# Reading the interface between a minibinder and a sigma-54 factor interaction domain-containing protein

Our starting design is a 66-residue minibinder that lays a strand and a helix against its target, a bacterial sigma-54 factor interaction domain-containing protein. All structures and binding effects here are predicted by computer, not measured at the bench.

Target sequence: MPPLRERRDDIPLLAKHFLSHYCGKYGKREMLLTGDAMAALTAHEWRGNVRELRNLMERCALLATGVEVARAGLLAVWKGSGSPEGGETGPALDIRVPVSPERPDLKAAVRELERQLIRIALERTGGSRPKAAELLGISHPTLLYKAKEFGIEGG

Starting binder: DDDEEELYRKLKKIAEEGGFDSYYFSFDDRFIYLYIDDNDGDVSKVRRVIIEMLALVFKYLLEKRQ

Predicted complex (target, then binder):
């Protein structure tokens, strides 16, 4: 199946289909995507292909309110995936872990998870290493060692 | 299909047993995507749940590739 970014005409039909499906599944009234929300969906790269679009529509059905999903509401659901646009924000964790299509490697995935969590903890604590270590549940020396290993120092 | 649906059911169960109200996960050939609304601020608990989820997804992917 070709990637969604190569079949952009399919995006509005698929988005409406998934949103209606999940609204029905969760007992909600049907929601409508406004034209500006649909334009934002159509312009996106969809690196996760159809599965990414499906999961976003499920989140809209779960998290959005009202009967219309406008661009701002869509971006709020999308922004909750870890992309702060209005400044530094809340406790949400947005983590992307490479799979490696030739050889999936759980050990490498866990290491990447640790790297992203250390970076998040430092951001949340304003760069305070003692507070970041406390937030992560590890010792200060361990944090310093891992941060140096991952090149996060001075960040 | 049936194996993928079972994987998602297991992942949903792990997230719910971890106490997360708002979560999102998916995967493709390049990445596993995880979003978790961590209202407690306890990153160490979230890490443990995420590792459990990763283990299931990688087991599924290794079985599919063999």
């Amino acid at each position: 199946m070709p990637p969604l970014r190569e079949r952009r005409d399919d995006i509005p039909l698929l988005a409406k289909h998934f949103l209606s499906h999940y609204c029905g599944k969760y007992g909600k009234r049907e929601m409508l995507l406004t034209g500006d929300a649909m334009a934002a969906l159509t312009a996106h790269e969809w690196r996760g292909n159809v599965r990414e679009l499906r999961n976003l529509m499920e989140r809209c059905a779960l998290l959005a309110t009202g009967v219309e999903v406008a661009r701002a509401g869509l971006l709020a659901v999308w922004k909750g995936s870890g992309s702060p646009e209005g400044g530094e924000t809340g406790p949400a964790l947005d983590i992307r872990v490479p799979v490696s299509p030739e050889r999936p490697d759980l050990k490498a995935a866990v290491r990447e998870l640790e790297r992203q969590l250390i970076r998040i903890a430092l951001e949340r604590t304003g760069g305070s290493r003692p507070k970041a270590a406390e937030l992560l549940g590890i010792s200060h020396p361990t944090l310093l060692y891992k941060a140096k290993e991952f090149g996060i120092e001075g960040g | 299909d049936d194996d993928e649906e079972e994987l998602y059911r297991k992942l949903k169960k792990i997230a719910e047993e971890g106490g997360f109200d708002s979560y999102y996960f998916s995967f493709d050939d390049r990445f596993i995507y995880l979003y978790i609304d961590d209202n407690d601020g306890d990153v160490s608990k979230v890490r443990r749940v995420i590792i459990e989820m990763l283990a299931l997804v990688f087991k599924y992917l290794l079985e599919k590739r063999q």

The binder's second strand pairs with a target strand, with backbone hydrogen bonds joining binder Ile32, Leu34 and Ile36 to target Val97, Ile95 and Leu93. Its second helix covers a largely hydrophobic surface that includes target Leu106, Val110, Leu113 and Leu117. This design is our first lead, and every substitution is made in the binder.

## Variant 1

Problem: Would changing Arg47 to Asn and Ile50 to Val make binding weaker than the current lead's, or stronger?

Solution: Much weaker, most likely. In the lead, Arg47 forms a salt bridge with target Glu114 and rests against Leu117, while Ile50 meets target Leu113. Shortening both helix residues and removing the charge plausibly costs those contacts, but the variant cannot be reliably placed.

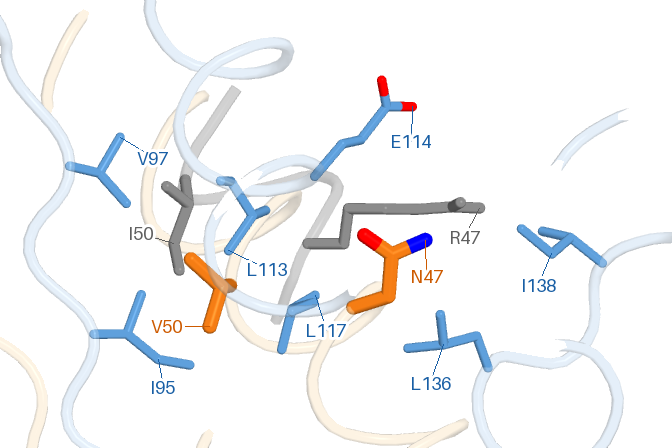
Arg47 to Asn and Ile50 to Val, with old side chains gray, new ones orange, and target residues, including Leu113, Glu114 and Leu117, blue. Only one of the repeated predictions is pictured each time, with dashes for its possible hydrogen bonds; the text goes by what most predictions agree on, which may be fewer bonds.

## Variant 2

Problem: The claim is that Ile32 to Leu makes a better binder. Agree or disagree?

Solution: Disagree; predicted binding is about equal. Leucine loses the contact with target Val99 but keeps the backbone hydrogen bond to Val97, which may matter more at this strand position.

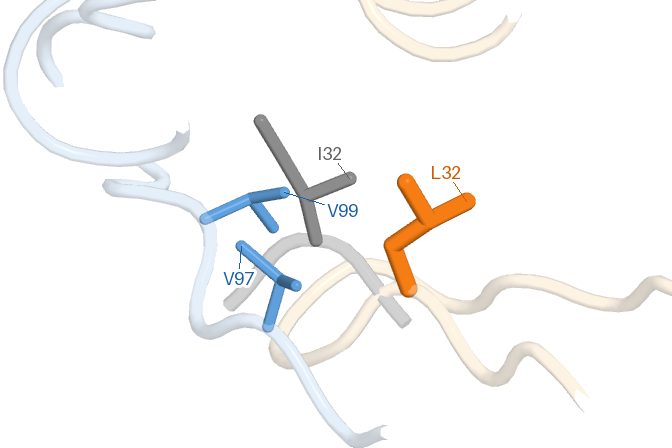
Ile32 to Leu beside target Val97 and Val99.

## Variant 3

Problem: Do Phe31 to Met and Asn39 to Asp disrupt association with the target?

Solution: No, modelled association is essentially unaffected. Methionine, hydrophobic and flexible, preserves the ring's contacts with target Arg96 and Pro98 and adds Val97. Binder loop residue 39 gives up only a glancing touch on target Pro91.

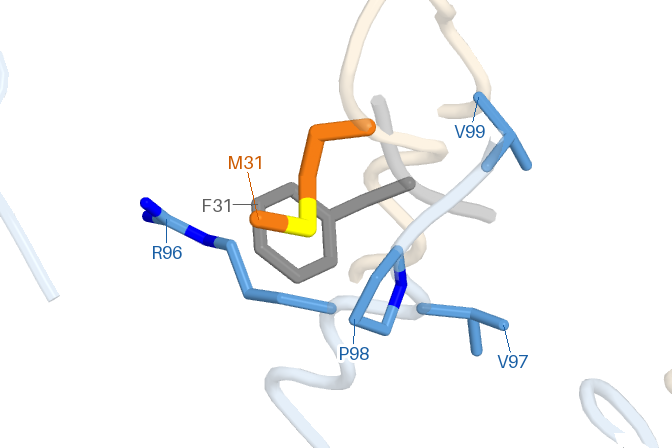
Phe31 to Met with target Arg96, Val97, Pro98 and Val99.

## Variant 4

Problem: Good or bad for binding: Tyr35 to Glu with Asp38 to Gln?

Solution: Bad, by prediction. Glu35 trades tyrosine's contact with target Ala92 for a hydrogen bond to target Arg51, and brings negative charge close to target Asp94. Gln38 loses aspartate's salt bridge to target Arg124 and its backbone bond to Pro91. Either change could be responsible.

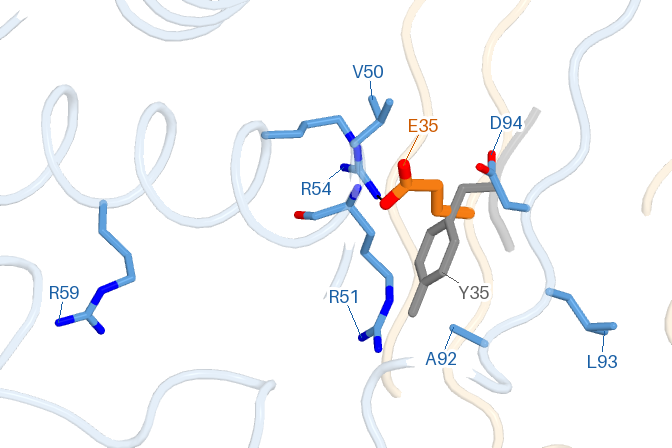
Tyr35 to Glu among target Arg51, Ala92 and Asp94.

## Variant 5

Problem: Is the variant with Asp28 to Phe and Asp29 to Asn a stronger binder?

Solution: No, it is predicted to be far weaker, with no dependable bound arrangement. In the lead's loop, Asp28 has no lasting target contact and Asp29 only grazes target Val99 and Pro101, so the contacts do not explain the loss.

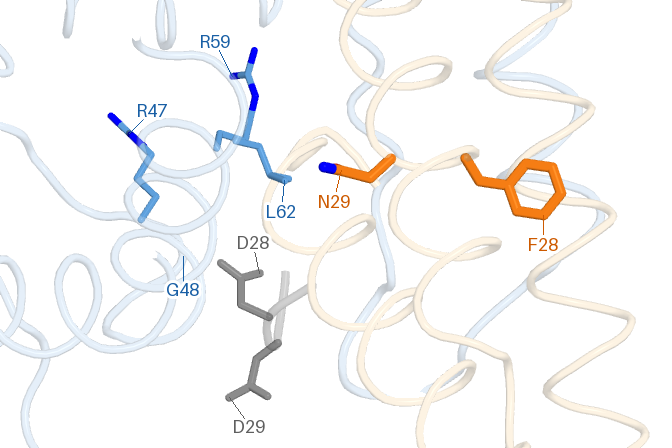
Asp28 to Phe and Asp29 to Asn, overlaid on the lead's pose, with target Arg47, Gly48, Arg59 and Leu62.

## Variant 6

Problem: Would Tyr35 to Asn with Arg47 to His weaken binding or strengthen it?

Solution: Weaken it, most likely. Asn35 only skims the target strand. His47 still meets target Leu117 but loses the Glu114 salt bridge, as suits a shorter, mostly neutral side chain. The binder shifts and its Ile51 leaves target Val110. The missing bridge is a plausible cause, though not an isolated one.

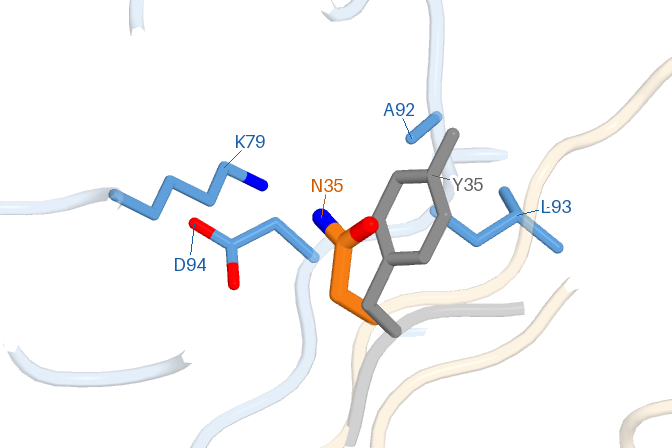
Tyr35 to Asn near target Ala92, Leu93 and Asp94, with the lead overlaid on the new pose.

## Variant 7

Problem: Glu4 to Tyr with Tyr35 to Ala beats the current lead. Agree or disagree?

Solution: Disagree; computed binding is about the same. Binder residue 4 makes no stable target contact either way. Ala35 gives up the contact with target Ala92, and binder Asp38 loses its backbone bond to target Pro91, so both seem dispensable here.

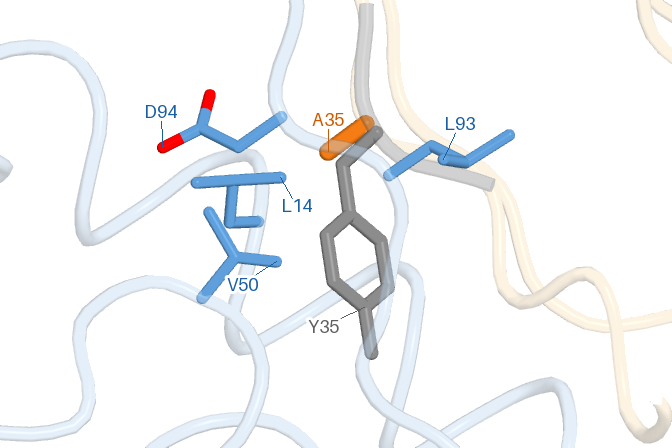
Tyr35 to Ala near target Leu93 and Asp94, with the lead overlaid on the new pose.

## Variant 8

Problem: Do Tyr35 to Ser and Leu54 to Val disrupt association?

Solution: Yes, predicted association suffers. In a shifted pose, Ser35 hydrogen-bonds to target Asp94, but Val54 no longer reaches leucine's partners, target Val97 and Leu113. Since position 35 tolerates alanine, the smaller helix side chain is the likelier cause.

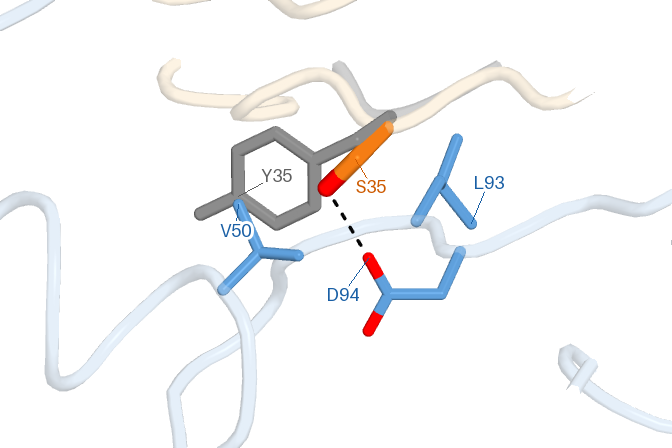
Tyr35 to Ser near target Leu93 and Asp94, with the lead overlaid on the new pose.

## Variant 9

Problem: Is the Tyr35 to Arg variant a stronger binder?

Solution: No, it is expected to bind about as well. Arginine keeps the contact with target Ala92 and forms a salt bridge with Asp94 as the binder shifts. The cost of drawing both charges away from water may cancel the gain.

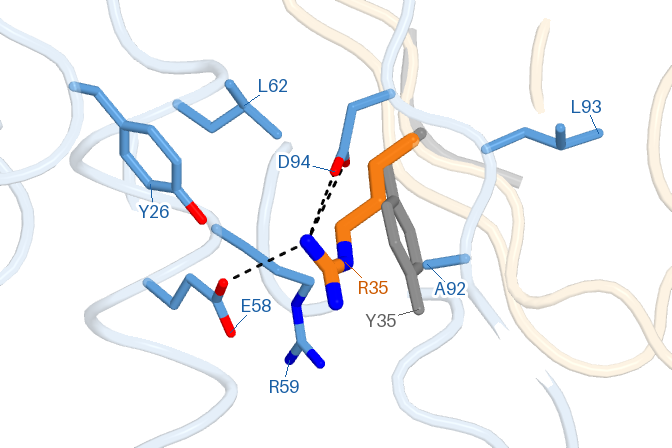
Tyr35 to Arg near target Ala92 and Asp94, with the lead overlaid on the new pose.

## Variant 10

Problem: Would Tyr35 to Arg with Arg65 to Lys give weaker binding, or stronger?

Solution: Probably neither; the predictions are roughly equal. Arg35 again pairs with target Asp94 in a shifted pose. Lys65 exchanges arginine's contacts with target Pro101 and Pro104 for a hydrogen bond to the Glu102 backbone, perhaps an even trade.

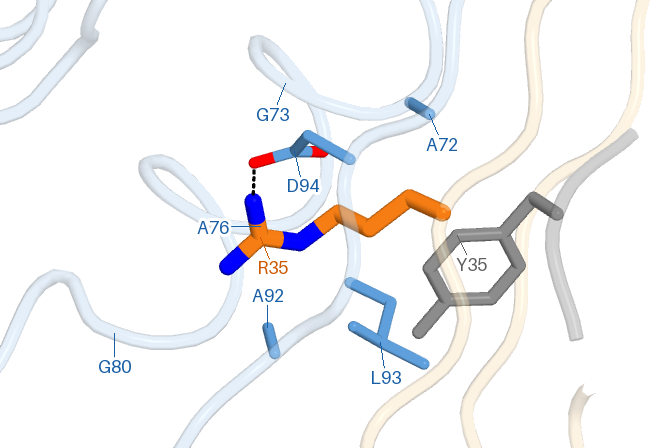
Tyr35 to Arg with target Ala92, Leu93 and Asp94.

## Variant 11

Problem: Ile32 to His with Arg65 to Ile improves on the current lead. Agree or disagree?

Solution: Disagree; predicted binding is far worse, and no trustworthy pose emerges. Histidine puts a polar ring where isoleucine meets target Val99, and Ile65 cannot supply arginine's side-chain hydrogen bond to target Pro101. Both may contribute.

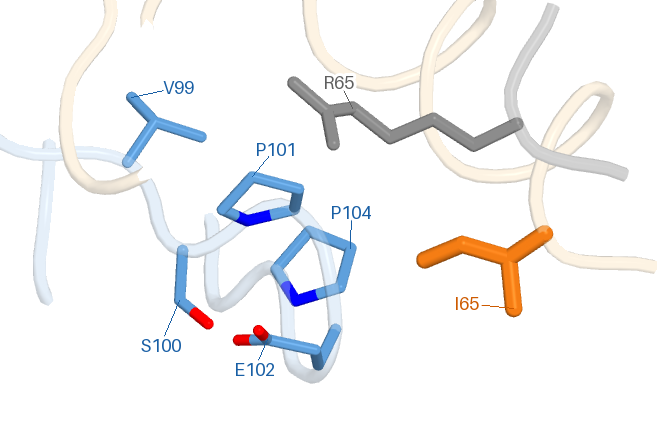
Arg65 to Ile by the target loop containing Pro101, Glu102 and Pro104.

## Variant 12

Problem: Do Asp28 to Lys and Asn39 to Gln disrupt association?

Solution: No, computed association hardly changes. Neither loop position grips the target before or after. Changes elsewhere may balance: binder Arg30 gains a salt bridge to target Glu102, for example, while binder Asp38 loses its backbone bond to target Pro91.

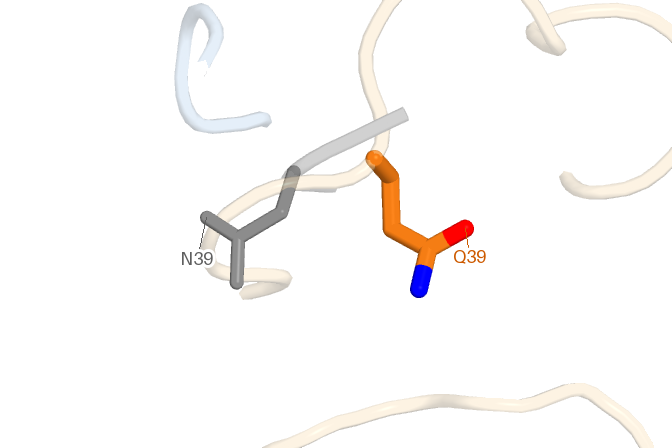
Asn39 to Gln, with the lead overlaid on the new pose and no target residue near enough to draw.

## Variant 13

Problem: Good or bad for binding: Phe25 to Leu with Leu54 to Glu?

Solution: Very bad, according to the prediction, which finds no convincing placement. Leu54 normally nestles against target Val97 and Leu113, where burying a charge should be costly. Phe25 has no persistent target contact, though replacing it could disturb the binder's fold.

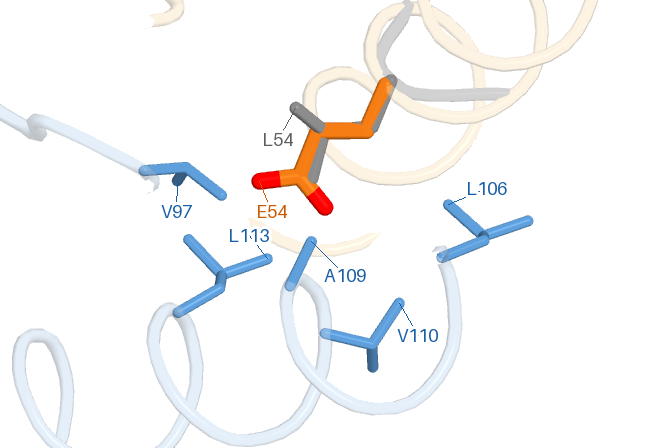
Leu54 to Glu, overlaid on the lead's pose, among target Val97, Ala109 and Leu113.

## Variant 14

Problem: Is the variant with Asp21 to Gln and Leu34 to Val a stronger binder?

Solution: Yes, it is predicted to be stronger, and it replaces the starting design as the current lead. Binder residue 21 still makes no regular target contact, and Val34 keeps the backbone bond to target Ile95. Binder Leu54 gains target Ala109, while binder Leu61 loses target Val99. Valine's preference for strands may help, but the contacts offer no clear explanation.

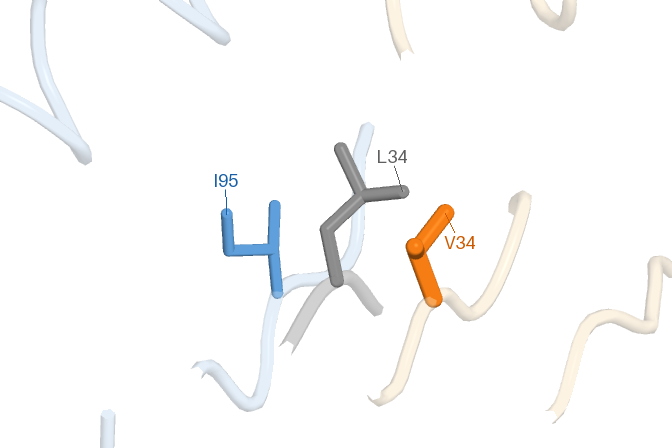
Leu34 to Val opposite target Ile95.

## Variant 15

Problem: Would Phe31 to Val with Arg47 to Lys make binding weaker, or stronger?

Solution: Stronger, most likely, and both are carried forward. Val31 keeps target Arg96 but releases Pro98, while Lys47 preserves the salt bridge to target Glu114 and the contact with Leu117. The pose changes, bringing binder Tyr24 against target Pro12 and Met38, with a hydrogen bond to Lys16. That added surface may explain the gain, which neither substitution can claim alone.

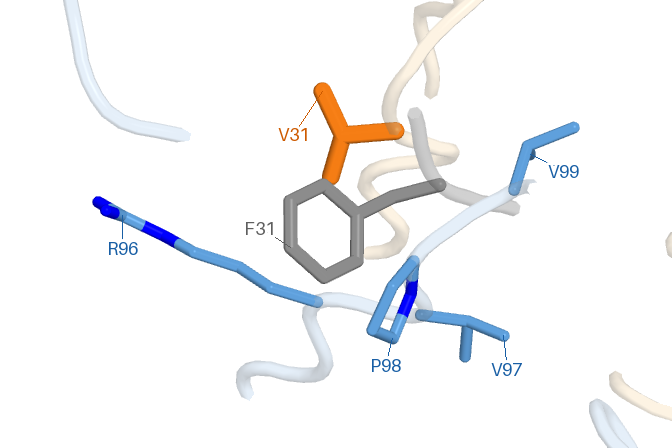
Phe31 to Val alongside target Arg96 and Pro98.

## Variant 16

Problem: Gly41 to Pro makes a better binder than the current lead. Agree or disagree?

Solution: Disagree; modelled binding is worse. Glycine merely brushes target Leu135, whereas proline contacts target Leu93 and Arg124. However, binder Asp38 loses its hold on target Pro91, and binder Tyr24 its hydrogen bond to target Lys16. The rigid ring may distort this loop.

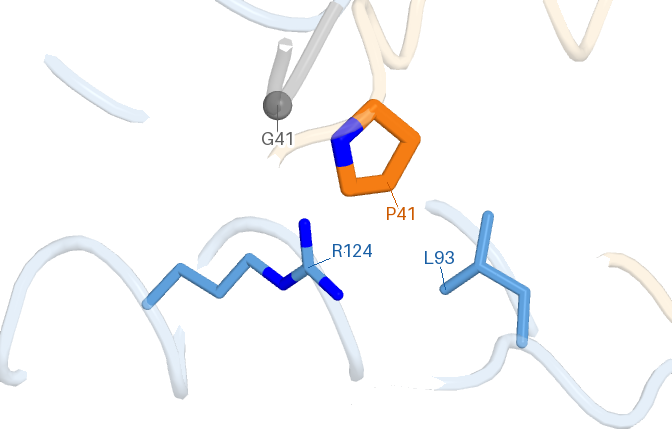
Gly41 to Pro near target Leu93 and Arg124, with the lead overlaid on the new pose.

## Variant 17

Problem: Does Val43 to Leu disrupt association?

Solution: No, predicted association is promoted, and this becomes the current lead. Valine rests against target Leu135. Leucine also reaches target Leu93, Ala121 and Leu136, and its backbone hydrogen-bonds to Leu135. The longer side chain appears to fill this hydrophobic pocket better.

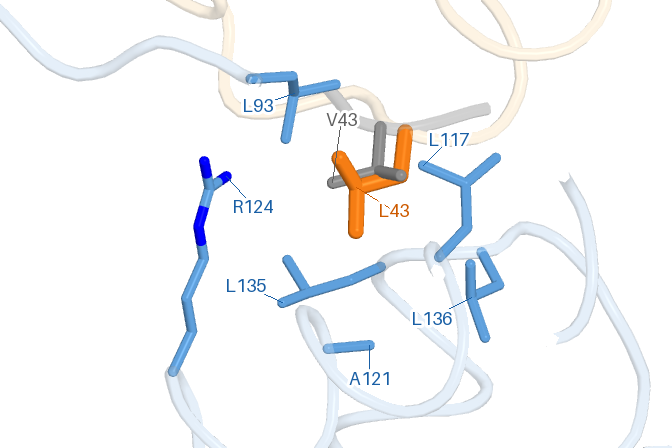
Val43 to Leu among target Leu93, Ala121, Leu135 and Leu136.

## Variant 18

Problem: Good or bad for binding: Tyr33 to Glu with Leu61 to Gln?

Solution: Bad, as computed. Tyr33 lies against target Gly35, Asp94 and Arg96 and hydrogen-bonds to Asp94. In a shifted pose, glutamate gains a salt bridge to Arg96 but loses that hydrogen bond and probably repels Asp94. Gln61 gives up only a faint contact with target Val99, so position 33 is the likelier cause.

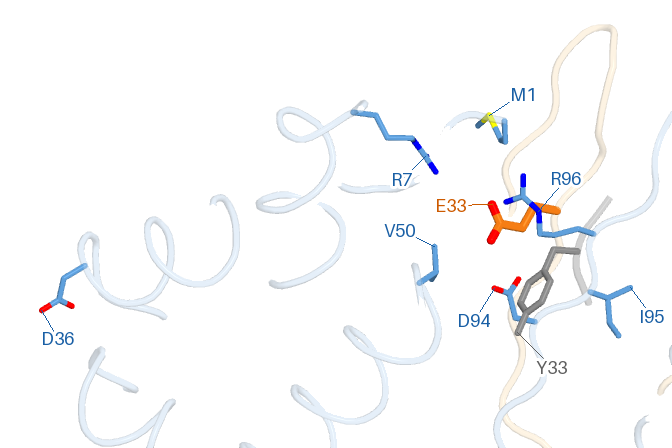
Tyr33 to Glu near target Asp94, Ile95 and Arg96.

## Variant 19

Problem: Is the Val46 to Ala variant a stronger binder?

Solution: No, it is predicted to bind about as well, so the lead keeps valine. Alanine largely withdraws from target Leu93. New contacts, including a backbone bond between binder Ser44 and target Leu135, may compensate.

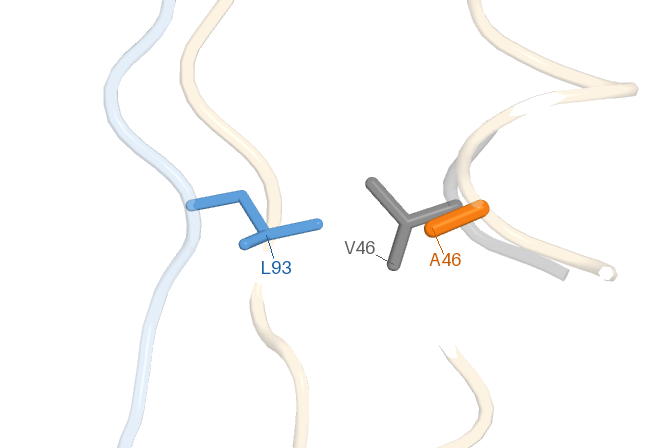
Val46 to Ala beside target Leu93.

## What this target wants

The best design overall is variant 17, predicted to bind far better than the start. It carries Asp21 to Gln, Phe31 to Val, Leu34 to Val, Val43 to Leu and Arg47 to Lys.

Final binder: DDDEEELYRKLKKIAEEGGFQSYYFSFDDRVIYVYIDDNDGDLSKVKRVIIEMLALVFKYLLEKRQ

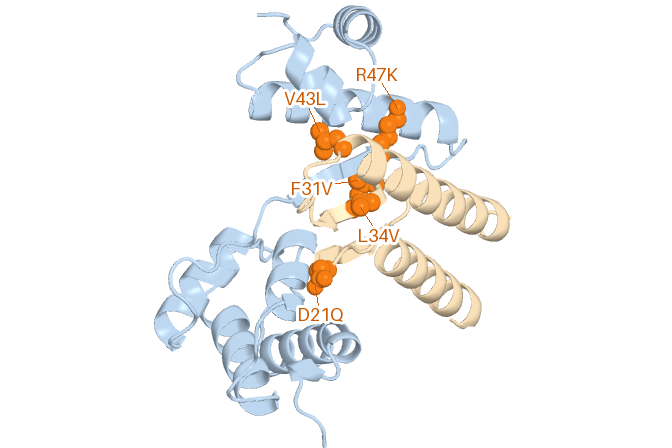
The final complex, with the target pale blue, the binder pale orange, and side chains that differ from the start as orange spheres.

The predictions favor a binder that pairs its backbone, at positions 30, 32, 34, 36 and 38, with the target stretch from Pro91 to Val99. Along this edge they favor a hydrophobic residue at 32, tyrosine at 33 facing target Asp94, and aspartate at 38 facing target Arg124. Binder positions 31 and 35 accept more variety.

On the helix, they favor leucine at 43, the one gain traced to a single substitution, and a long positive side chain at 47 for target Glu114. Binder Ile50, Ile51, Leu54 and Phe58 cover the hydrophobic surface, and Arg65 holds the target loop at Pro101.

They disfavor proline at binder position 41. Paired substitutions also suggest avoiding acidic side chains near target Asp94, loss of charge at binder position 47, a smaller or charged residue at 54, and the combination of Phe28 and Asn29 in the binder's loop.